The target is the farnesoic acid O-methyl transferase domain-containing protein from Hermetia illucens.

Target sequence: MSKLATCNEFVTDSKECEHYFPLDYMKNYRSEKYSLYFKLYVFSYHDANLVLSNTKSGADCRVVIGGWSNTLSVLHCNGKDLDKTSIKNITSPMWPIPVVIRQTVCGWLDISIPGIAEPLLTANVGNLNFNYICLFAYGSTNRWFYNCTEEEDNFYESRSNNCTIFSEFRRIEGSQTKKQSDNCNN

Starting binder, a 70-residue minibinder: MVSEEEKREIVEAADEQYDLMMSDGNSDEEFAKAIEINVGAVFVLLGDTVEAGKEFGREVAKEVIRRKNQ

This is the structural model for those sequences.
Amino acid sequence: MSKLATCNEFVTDSKECEHYFPLDYMKNYRSEKYSLYFKLYVFSYHDANLVLSNTKSGADCRVVIGGWSNTLSVLHCNGKDLDKTSIKNITSPMWPIPVVIRQTVCGWLDISIPGIAEPLLTANVGNLNFNYICLFAYGSTNRWFYNCTEEEDNFYESRSNNCTIFSEFRRIEGSQTKKQSDNCNN
Amino acid sequence: MVSEEEKREIVEAADEQYDLMMSDGNSDEEFAKAIEINVGAVFVLLGDTVEAGKEFGREVAKEVIRRKNQ
């Protein structure tokens, strides 16, 4: 699809995390509501797997999308299954499935597939701070697409969200927009 | 807006998905549901609504099933 032409592609059949990508270099959108917000696309027969981690070698949260022969998706953090969802055939090797990953400043992590499951998986992960993502597989080859520029289609001014040094500057906890995070006391 | 070329690509991919899903032992009904769901998400990627994608996916699934069962 031409929409993916501007993306970086990562192809893997590895059952383990071998490549950690810094989240700061992705088109990660941060705001007064979200500490993490970005989108991936994946072609996967089954087990579109990823890890979110503070470090290049960790696995604070593991996400399995379409595991168990494309029947079950799981969010596993710090040794515990925090959520699971039984939607069959949620991935496909034939077309890109969008995967949206968000974390609120209150610690709510969700993984969504727009139009199908929003969220697919969700849990409060507290103050876990993710700096890296690892994209991998299990028993099939996954084609991951990231850092795409498709948001340019209709909202050039929305791209100011993409390019403002202000957004990066405002992500330090002392910004005026951080007053919303003070309201996340539960 | 989803283009005619994009729609043709979806139809071709659905044809291949059918053969894959049948080899895994799925029914036509399981195929039709999967196509509806997947094409719904793909249409959002392409800048259209999920409802339009599900409707197109249902149409595509019916046509693929019809052709495969002739």
């Amino acid at each position: 699809m031409s929409k993916l032409a501007t993306c970086n592609e990562f192809v893997t059949d590895s059952k383990e995390c071998e490549h950690y990508f810094p989240l700061d270099y992705m088109k990660n959108y941060r705001s007064e509501k979200y500490s993490l917000y970005f989108k991936l696309y994946v072609f996967s027969y089954h087990d579109a797997n990823l890890v979110l981690s503070n470090t290049k070698s960790g696995a604070d949260c593991r996400v399995v999308i379409g595991g168990w022969s494309n029947t079950l998706s799981v969010l596993h953090c710090n040794g515990k299954d925090l959520d699971k969802t039984s939607i069959k055939n949620i991935t496909s090797p034939m077309w890109p499935i969008p995967v949206v990953i968000r974390q609120t400043v209150c610690g709510w992590l969700d993984i969504s597939i727009p139009g199908i499951a929003e969220p697919l998986l969700t849990a409060n992960v507290g103050n876990l701070n993710f700096n890296y993502i690892c994209l991998f597989a299990y028993g099939s080859t996954n084609r991951w697409f990231y850092n795409c520029t498709e948001e340019e289609d209709n909202f050039y001014e929305s791209r100011s969200n993409n390019c403002t040094i202000f957004s990066e500057f405002r992500r330090i906890e002392g910004s005026q927009t951080k007053k919303q995070s003070d309201n996340c006391n539960n | 807006m989803v283009s005619e070329e994009e729609k043709r690509e979806i139809v071709e991919a659905a044809d291949e998905q059918y053969d894959l899903m049948m080899s895994d032992g799925n029914s036509d009904e399981e195929f039709a549901k999967a196509i509806e769901i997947n094409v719904g998400a793909v249409f959002v990627l392409l800048g259209d609504t999920v409802e339009a994608g599900k409707e197109f996916g249902r149409e595509v699934a019916k046509e693929v099933i019809r052709r495969k069962n002739q």

The structures here are computed models, and every statement about binding is a prediction drawn from them, not a measurement.

Trial 1 makes two substitutions, A13I in helix 1 and A34P in helix 2. Predicted binding is much weaker, so the starting design remains the best design so far. In that design, the binder's Ala13 lies against the target's Trp95 and Ala34 against the target's Asn89. Ile13 keeps Trp95 and adds Met94, and Pro34 still touches Asn89. The losses are elsewhere: the binder's Asp24 no longer hydrogen-bonds to Tyr45, and Asn38 loses its hydrogen bonds to Trp95 and to the backbone of Asn89. Proline fits poorly inside a helix, which may contribute, but the pair can't be separated.

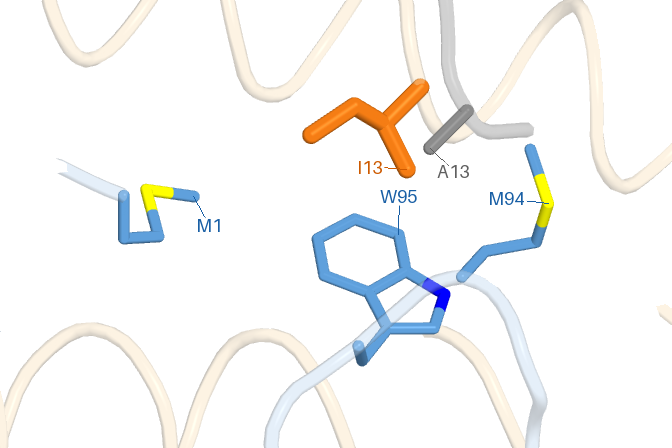
Close-up of A13I, with the old side chain in gray, the new one in orange and the target's Met1, Met94 and Trp95 in blue. Dashes in these pictures mark polar contacts in a single prediction; some don't hold up in repeat predictions, and the text doesn't count them.

Trial 2 combines E16K in helix 1 with A34Y in helix 2. Predicted binding is again much weaker, and the starting design stays in place. Before the change, the binder's Glu16 rests on the target's Met94, and the small Ala34 sits against Asn89. Afterwards the model places neither Lys16 nor Tyr34 with any confidence. Tyrosine is far larger than alanine, so crowding near Asn89 is a plausible reason, though the charge reversal at position 16 may matter as well.

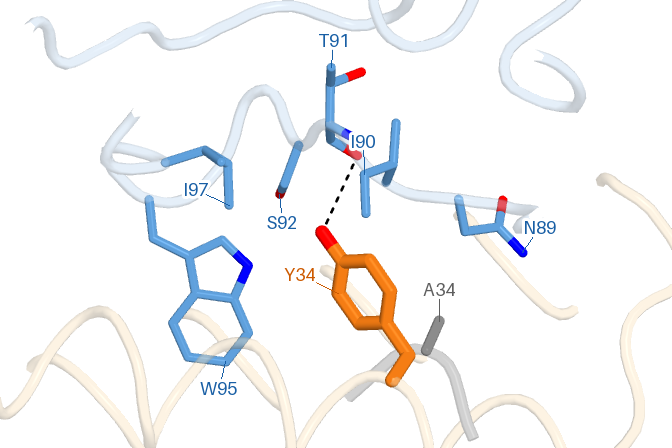
Close-up of A34Y, with the target's Asn89, Ile90, Thr91, Ser92, Trp95 and Ile97.

Trial 3 pairs D24N, near the end of helix 1, with L46N in helix 2. Predicted binding is weaker, and neither substitution is kept. The binder's Asp24 hydrogen-bonds to the target's Tyr45 and lies against it; Asn24 holds no lasting contact. Leu46 only grazes Met1 and Lys3 of the target, and Asn46 loses even that. The binder's Asn38 also gives up its hydrogen bond to the backbone of Asn89. Trading greasy leucine for polar asparagine probably doesn't suit the spot beside Met1, but the loss at position 24 could account for the result too.

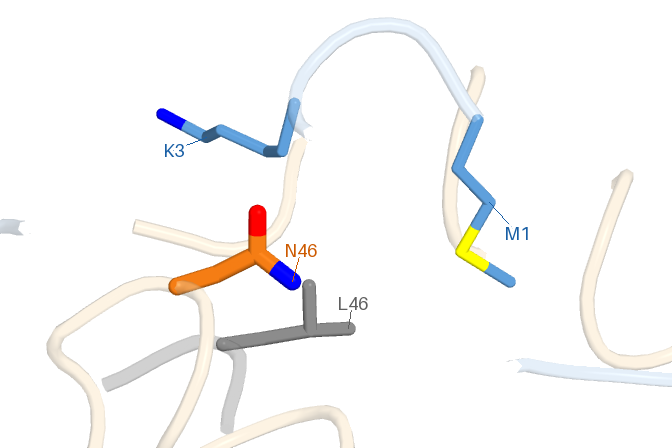
Close-up of L46N, with the target's Met1 and Lys3.

Trial 4 brings together A14G in helix 1 and L46E in helix 2. Predicted binding is weaker, and the best design so far is unchanged. The binder's Ala14 packs against the target's Trp95, while Gly14, with no side chain to offer, only brushes it. Glu46 does lie against the target's Met1, and the binder's Lys54 gains a hydrogen bond to the backbone of Gly115. Against that, Asn38 loses its hydrogen bonds to Trp95 and to the backbone of Asn89. The smaller surface at position 14 may be part of the cause, but the two substitutions aren't tested apart.

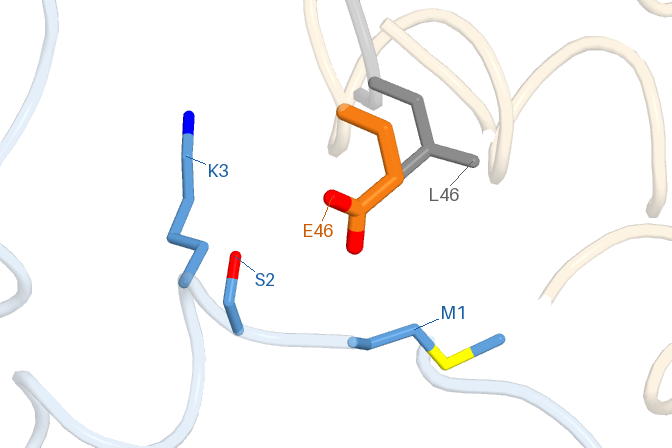
Close-up of L46E, with the target's Met1, Ser2 and Lys3.

Trial 5 is a single substitution, L46A, in helix 2. Predicted binding is much weaker, and Leu46 stays. The direct change looks small: Leu46 has light contact with the target's Met1 and Lys3, and Ala46 has light contact with Met1 only. Further away, the binder's Ala41 loses Ile116 and Val50 loses Gly115, while Asn38 and Lys54 each gain a hydrogen bond to the target's backbone. The smaller side chain probably leaves less greasy surface buried here, though the contacts alone don't explain so large a drop.

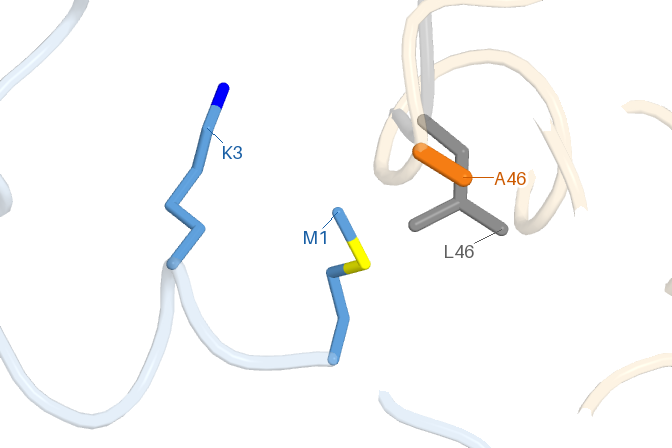
Close-up of L46A, with the target's Met1 and Lys3.

Trial 6 is I35Q, in helix 2. Predicted binding is weaker, so Ile35 is retained. The binder's Ile35 packs against the target's Trp95; Gln35 makes no lasting contact with the target at all. Two neighbors in helix 1 also let go, with Ala14 leaving Trp95 and Gln17 leaving Ser92 and Met94. A polar side chain is likely a poor partner for the broad aromatic face of tryptophan.

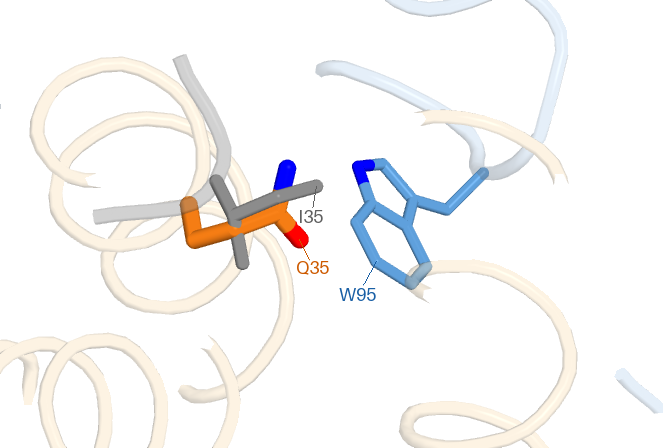
Close-up of I35Q, with the target's Trp95.

Trial 7 returns to position 46 with L46M alone. Predicted binding is weaker, and the best design so far keeps its leucine. Met46 actually settles more firmly on the target's Met1 than Leu46 does, and it remains hydrophobic. The one recorded loss is the contact between the binder's Gln17 and the target's Met94, on the far side of the interface. The contacts don't account for this outcome.

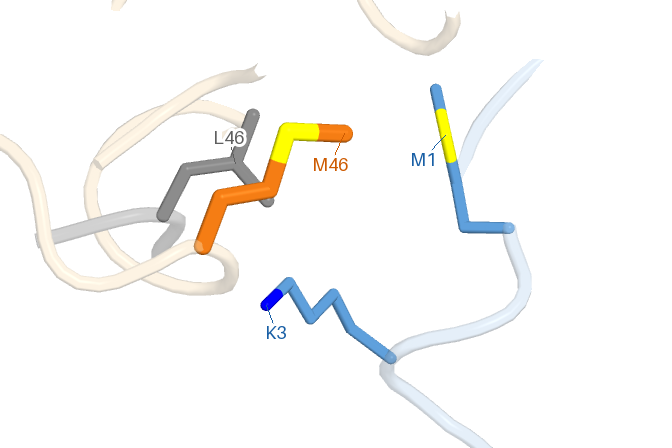
Close-up of L46M, with the target's Met1 and Lys3.

Trial 8 joins M21Q in helix 1 to A34R in helix 2. Predicted binding is much weaker, and both substitutions are dropped. The binder's Met21 has slight contact with the target's Asn89, and Ala34 packs on that same residue. In the new model neither Gln21 nor Arg34 has a confident position. Arginine is long and charged where alanine is small and neutral, so it may simply not fit, but M21Q could share the blame.

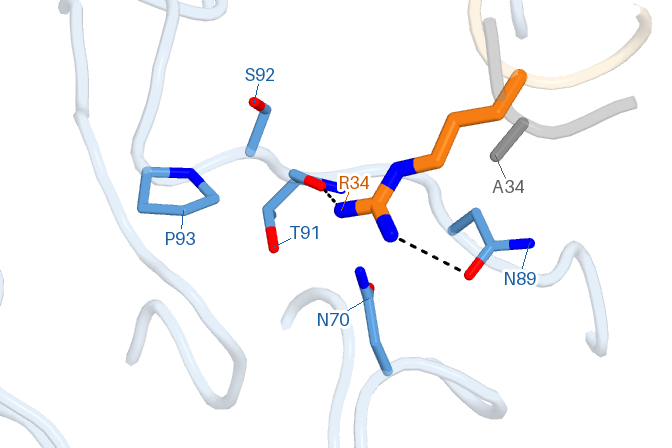
Close-up of A34R, with the target's Asn70, Asn89, Thr91, Ser92 and Pro93.

Trial 9 is E30Q, at the start of helix 2. Predicted binding is about the same, and Glu30 stays in the best design so far. The binder's Glu30 just reaches the target's Lys88, and Gln30 has no steady partner. The substitution removes a negative charge near a positive one, which might be expected to cost something, but the original contact is so slight that its loss seems to matter little.

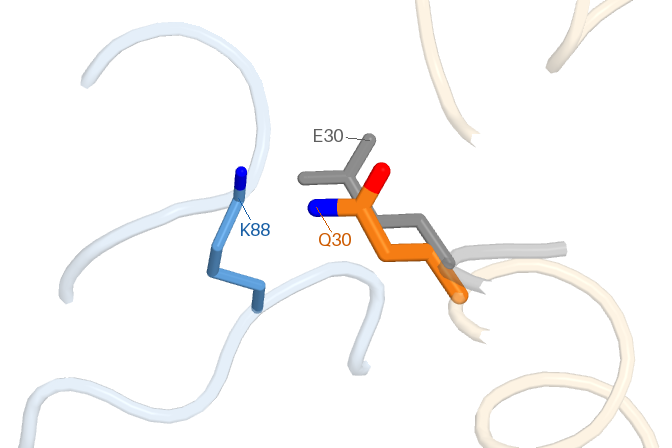
Close-up of E30Q, with the target's Lys88.

Trial 10 is V50L, in helix 3. Predicted binding is weaker, and Val50 is kept. The binder's Val50 packs on the target's Gly115, and the larger Leu50 covers Pro114 as well. Yet Gln17 loses Met94, Ala34 loses Asn89, and Ile37 moves from Ile116 to Gly115. The extra bulk may push the binder slightly out of place, so that a local gain is paid for elsewhere.

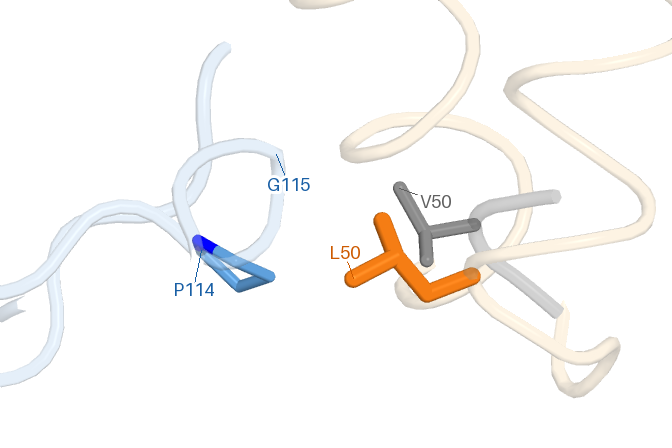
Close-up of V50L, with the target's Pro114 and Gly115.

Trial 11 combines L20V in helix 1 with L46W in helix 2. Predicted binding is much weaker, and the best design so far doesn't change. The binder's Leu20 lies on the target's Tyr45 and Pro93, while the shorter Val20 keeps only Tyr45. Trp46 packs on Met1 and Lys3, more fully than leucine does. Asn38 loses its hydrogen bond to Trp95. Valine's smaller size probably explains the lost proline contact, but not which substitution does the greater harm.

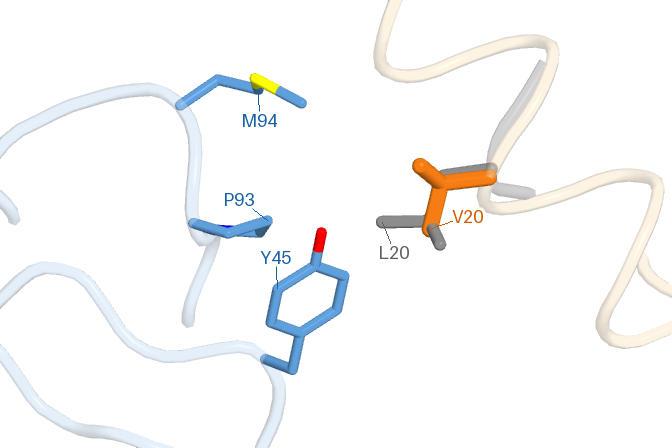
Close-up of L20V, with the target's Tyr45, Pro93 and Met94.

Trial 12 is L45M, in helix 2. Predicted binding is stronger, and Met45 is carried forward in a new best design so far. The binder's Leu45 already packs on the target's Tyr41 and Pro96. Met45 keeps both and adds Lys3. Methionine is just as greasy but longer, which probably lets it cover more of this patch.

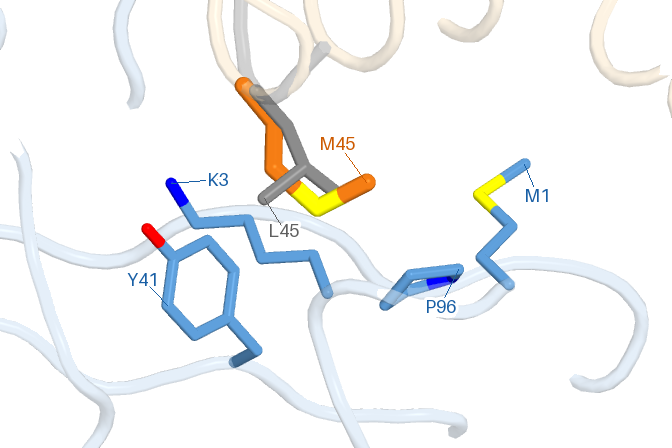
Close-up of L45M, with the target's Met1, Lys3, Tyr41 and Pro96.

Trial 13 adds Q17E in helix 1 and N38Q in helix 2 to the design with Met45. Predicted binding is stronger, and both substitutions are carried forward. Glu17 repeats what Gln17 does, with a hydrogen bond to the target's Ser92 and packing on Met94. Gln38 keeps its hydrogen bonds to Trp95 and to the backbone of Asn89, but exchanges the one to the backbone of Ile90 for one to that of Thr91. The binder's Asn26 also gains a hydrogen bond to Asn89. Glutamine's extra length may help it reach Thr91, though the benefit can't be assigned to either substitution.

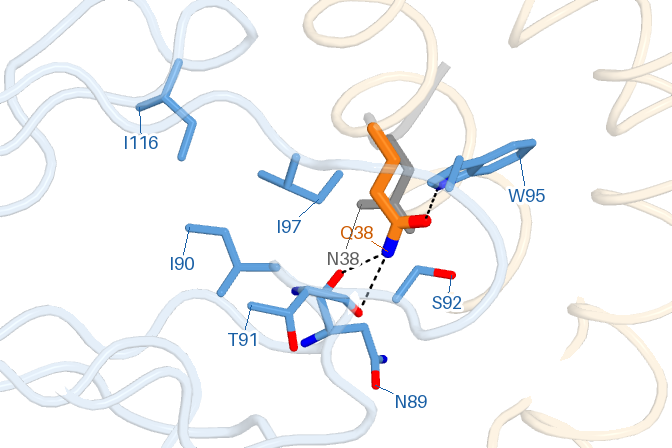
Close-up of N38Q, with the target's Asn89, Ile90, Thr91, Ser92, Trp95, Ile97 and Ile116.

Trial 14 makes V2A, in the loop before helix 1, and I35V in helix 2. Predicted binding is stronger, and this version becomes the best design so far. Position 2 has no steady contact with the target before or after. Val35 still packs on the target's Trp95, as Ile35 does, while the binder's Glu17 now touches Trp95 and Ile10 touches Met1. The slightly smaller side chain may let helix 1 sit closer to the tryptophan, but V2A can't be ruled out as a contributor.

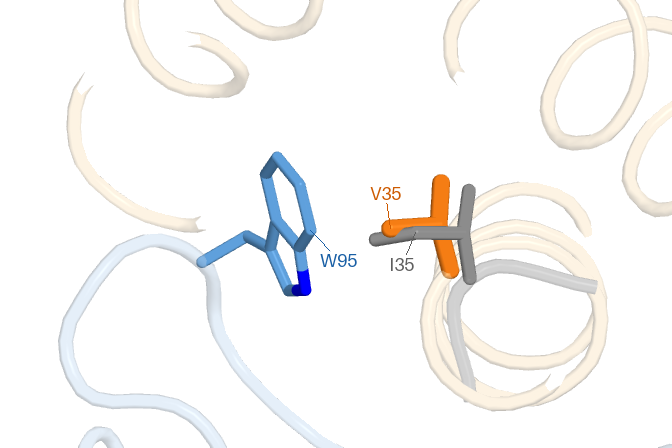
Close-up of I35V, with the target's Trp95.

Trial 15 pairs A14L in helix 1 with V44L in helix 2. Predicted binding is much weaker, and neither goes forward. Both larger side chains keep their old partners, Leu14 on the target's Trp95 and Leu44 on Pro114. Around them, though, Glu17 loses Trp95, Gln38 loses its hydrogen bond to the backbone of Thr91, and Leu46 loses Met1. Added bulk at one or both positions probably disturbs a close fit.

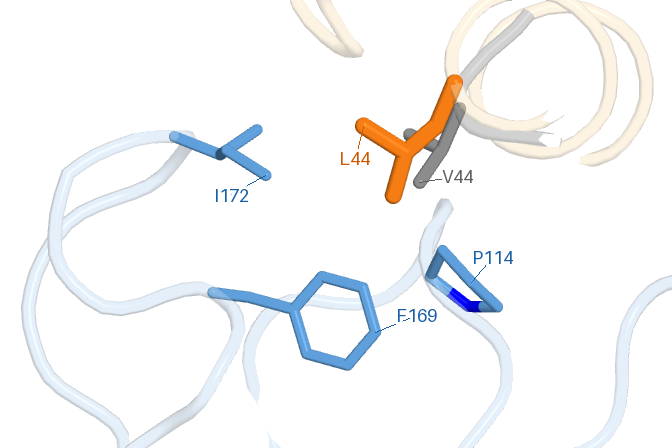
Close-up of V44L, with the target's Pro114, Phe169 and Ile172.

Trial 16 makes L20I and M21L, neighbors in helix 1. Predicted binding is about the same, and the best design so far stands. Ile20 keeps the target's Tyr45 and Pro93 and adds Met94, and Leu21 stays on Asn89. Meanwhile the binder's Asp24 loses its contact and hydrogen bond with Tyr45, as Asn26 gains a hydrogen bond to Lys88. All the side chains exchanged are hydrophobic and similar in size, which fits the small net effect.

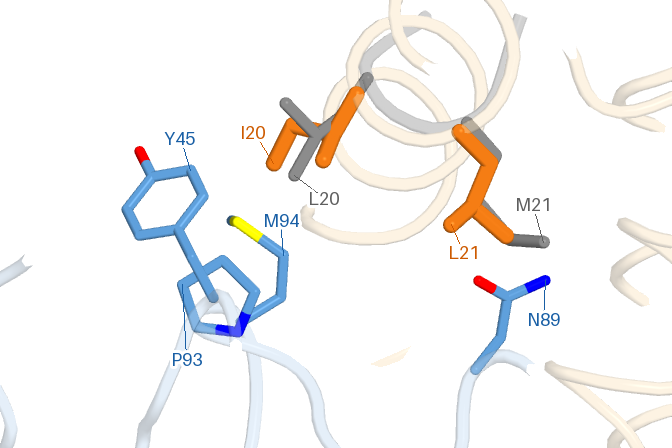
Close-up of L20I and M21L, with the target's Tyr45, Asn89, Pro93 and Met94.

The overall best is the design from trial 14, which differs from the start by V2A, Q17E, I35V, N38Q and L45M. Its predicted binding is much stronger than that of the starting design.

Final binder: MASEEEKREIVEAADEEYDLMMSDGNSDEEFAKAVEIQVGAVFVMLGDTVEAGKEFGREVAKEVIRRKNQ

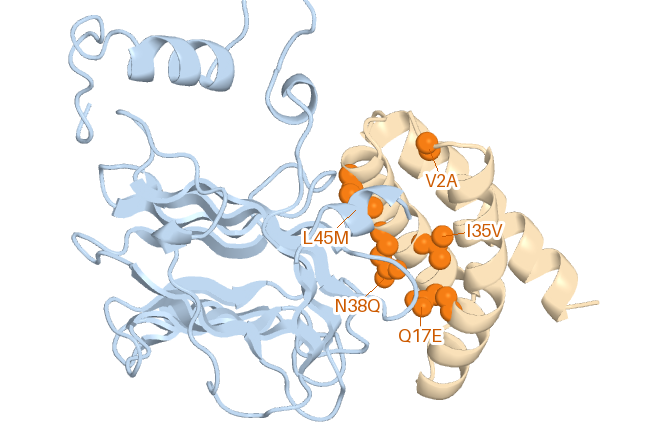
The whole final complex, with the target in pale blue, the binder in pale orange and the side chains that differ from the start as orange spheres.

What the predictions favor is a binder that closes around the target's Trp95 with small and medium hydrophobic side chains. At position 35, valine or isoleucine suits that surface and glutamine doesn't. Ala13 and Ala14 also line it, and replacements there appear only in weaker pairs. Position 38 does best with a side-chain amide that bonds to Trp95 and to the nearby target backbone; glutamine is favored over asparagine, though only alongside Q17E.

Near the target's Met1, Lys3, Tyr41 and Pro96, position 45 wants a long, flexible hydrophobe, and methionine is the clearest single gain. Position 46 is best left as leucine: alanine and methionine each weaken predicted binding on their own, and asparagine, glutamate and tryptophan do so in pairs. Position 50 prefers valine to leucine against Gly115.

Beside Asn89, alanine at position 34 looks safest, since proline, tyrosine and arginine all come with much weaker predictions, always with a second substitution present. Position 20 tolerates leucine or isoleucine facing Tyr45 and Pro93. Asp24 is worth keeping for its bond to Tyr45, though that rests on paired evidence, while the charge at position 30 seems to matter little. The main things to avoid are polar side chains against Trp95 and extra bulk where the fit is already close. A new contact by itself is no guarantee of stronger predicted binding.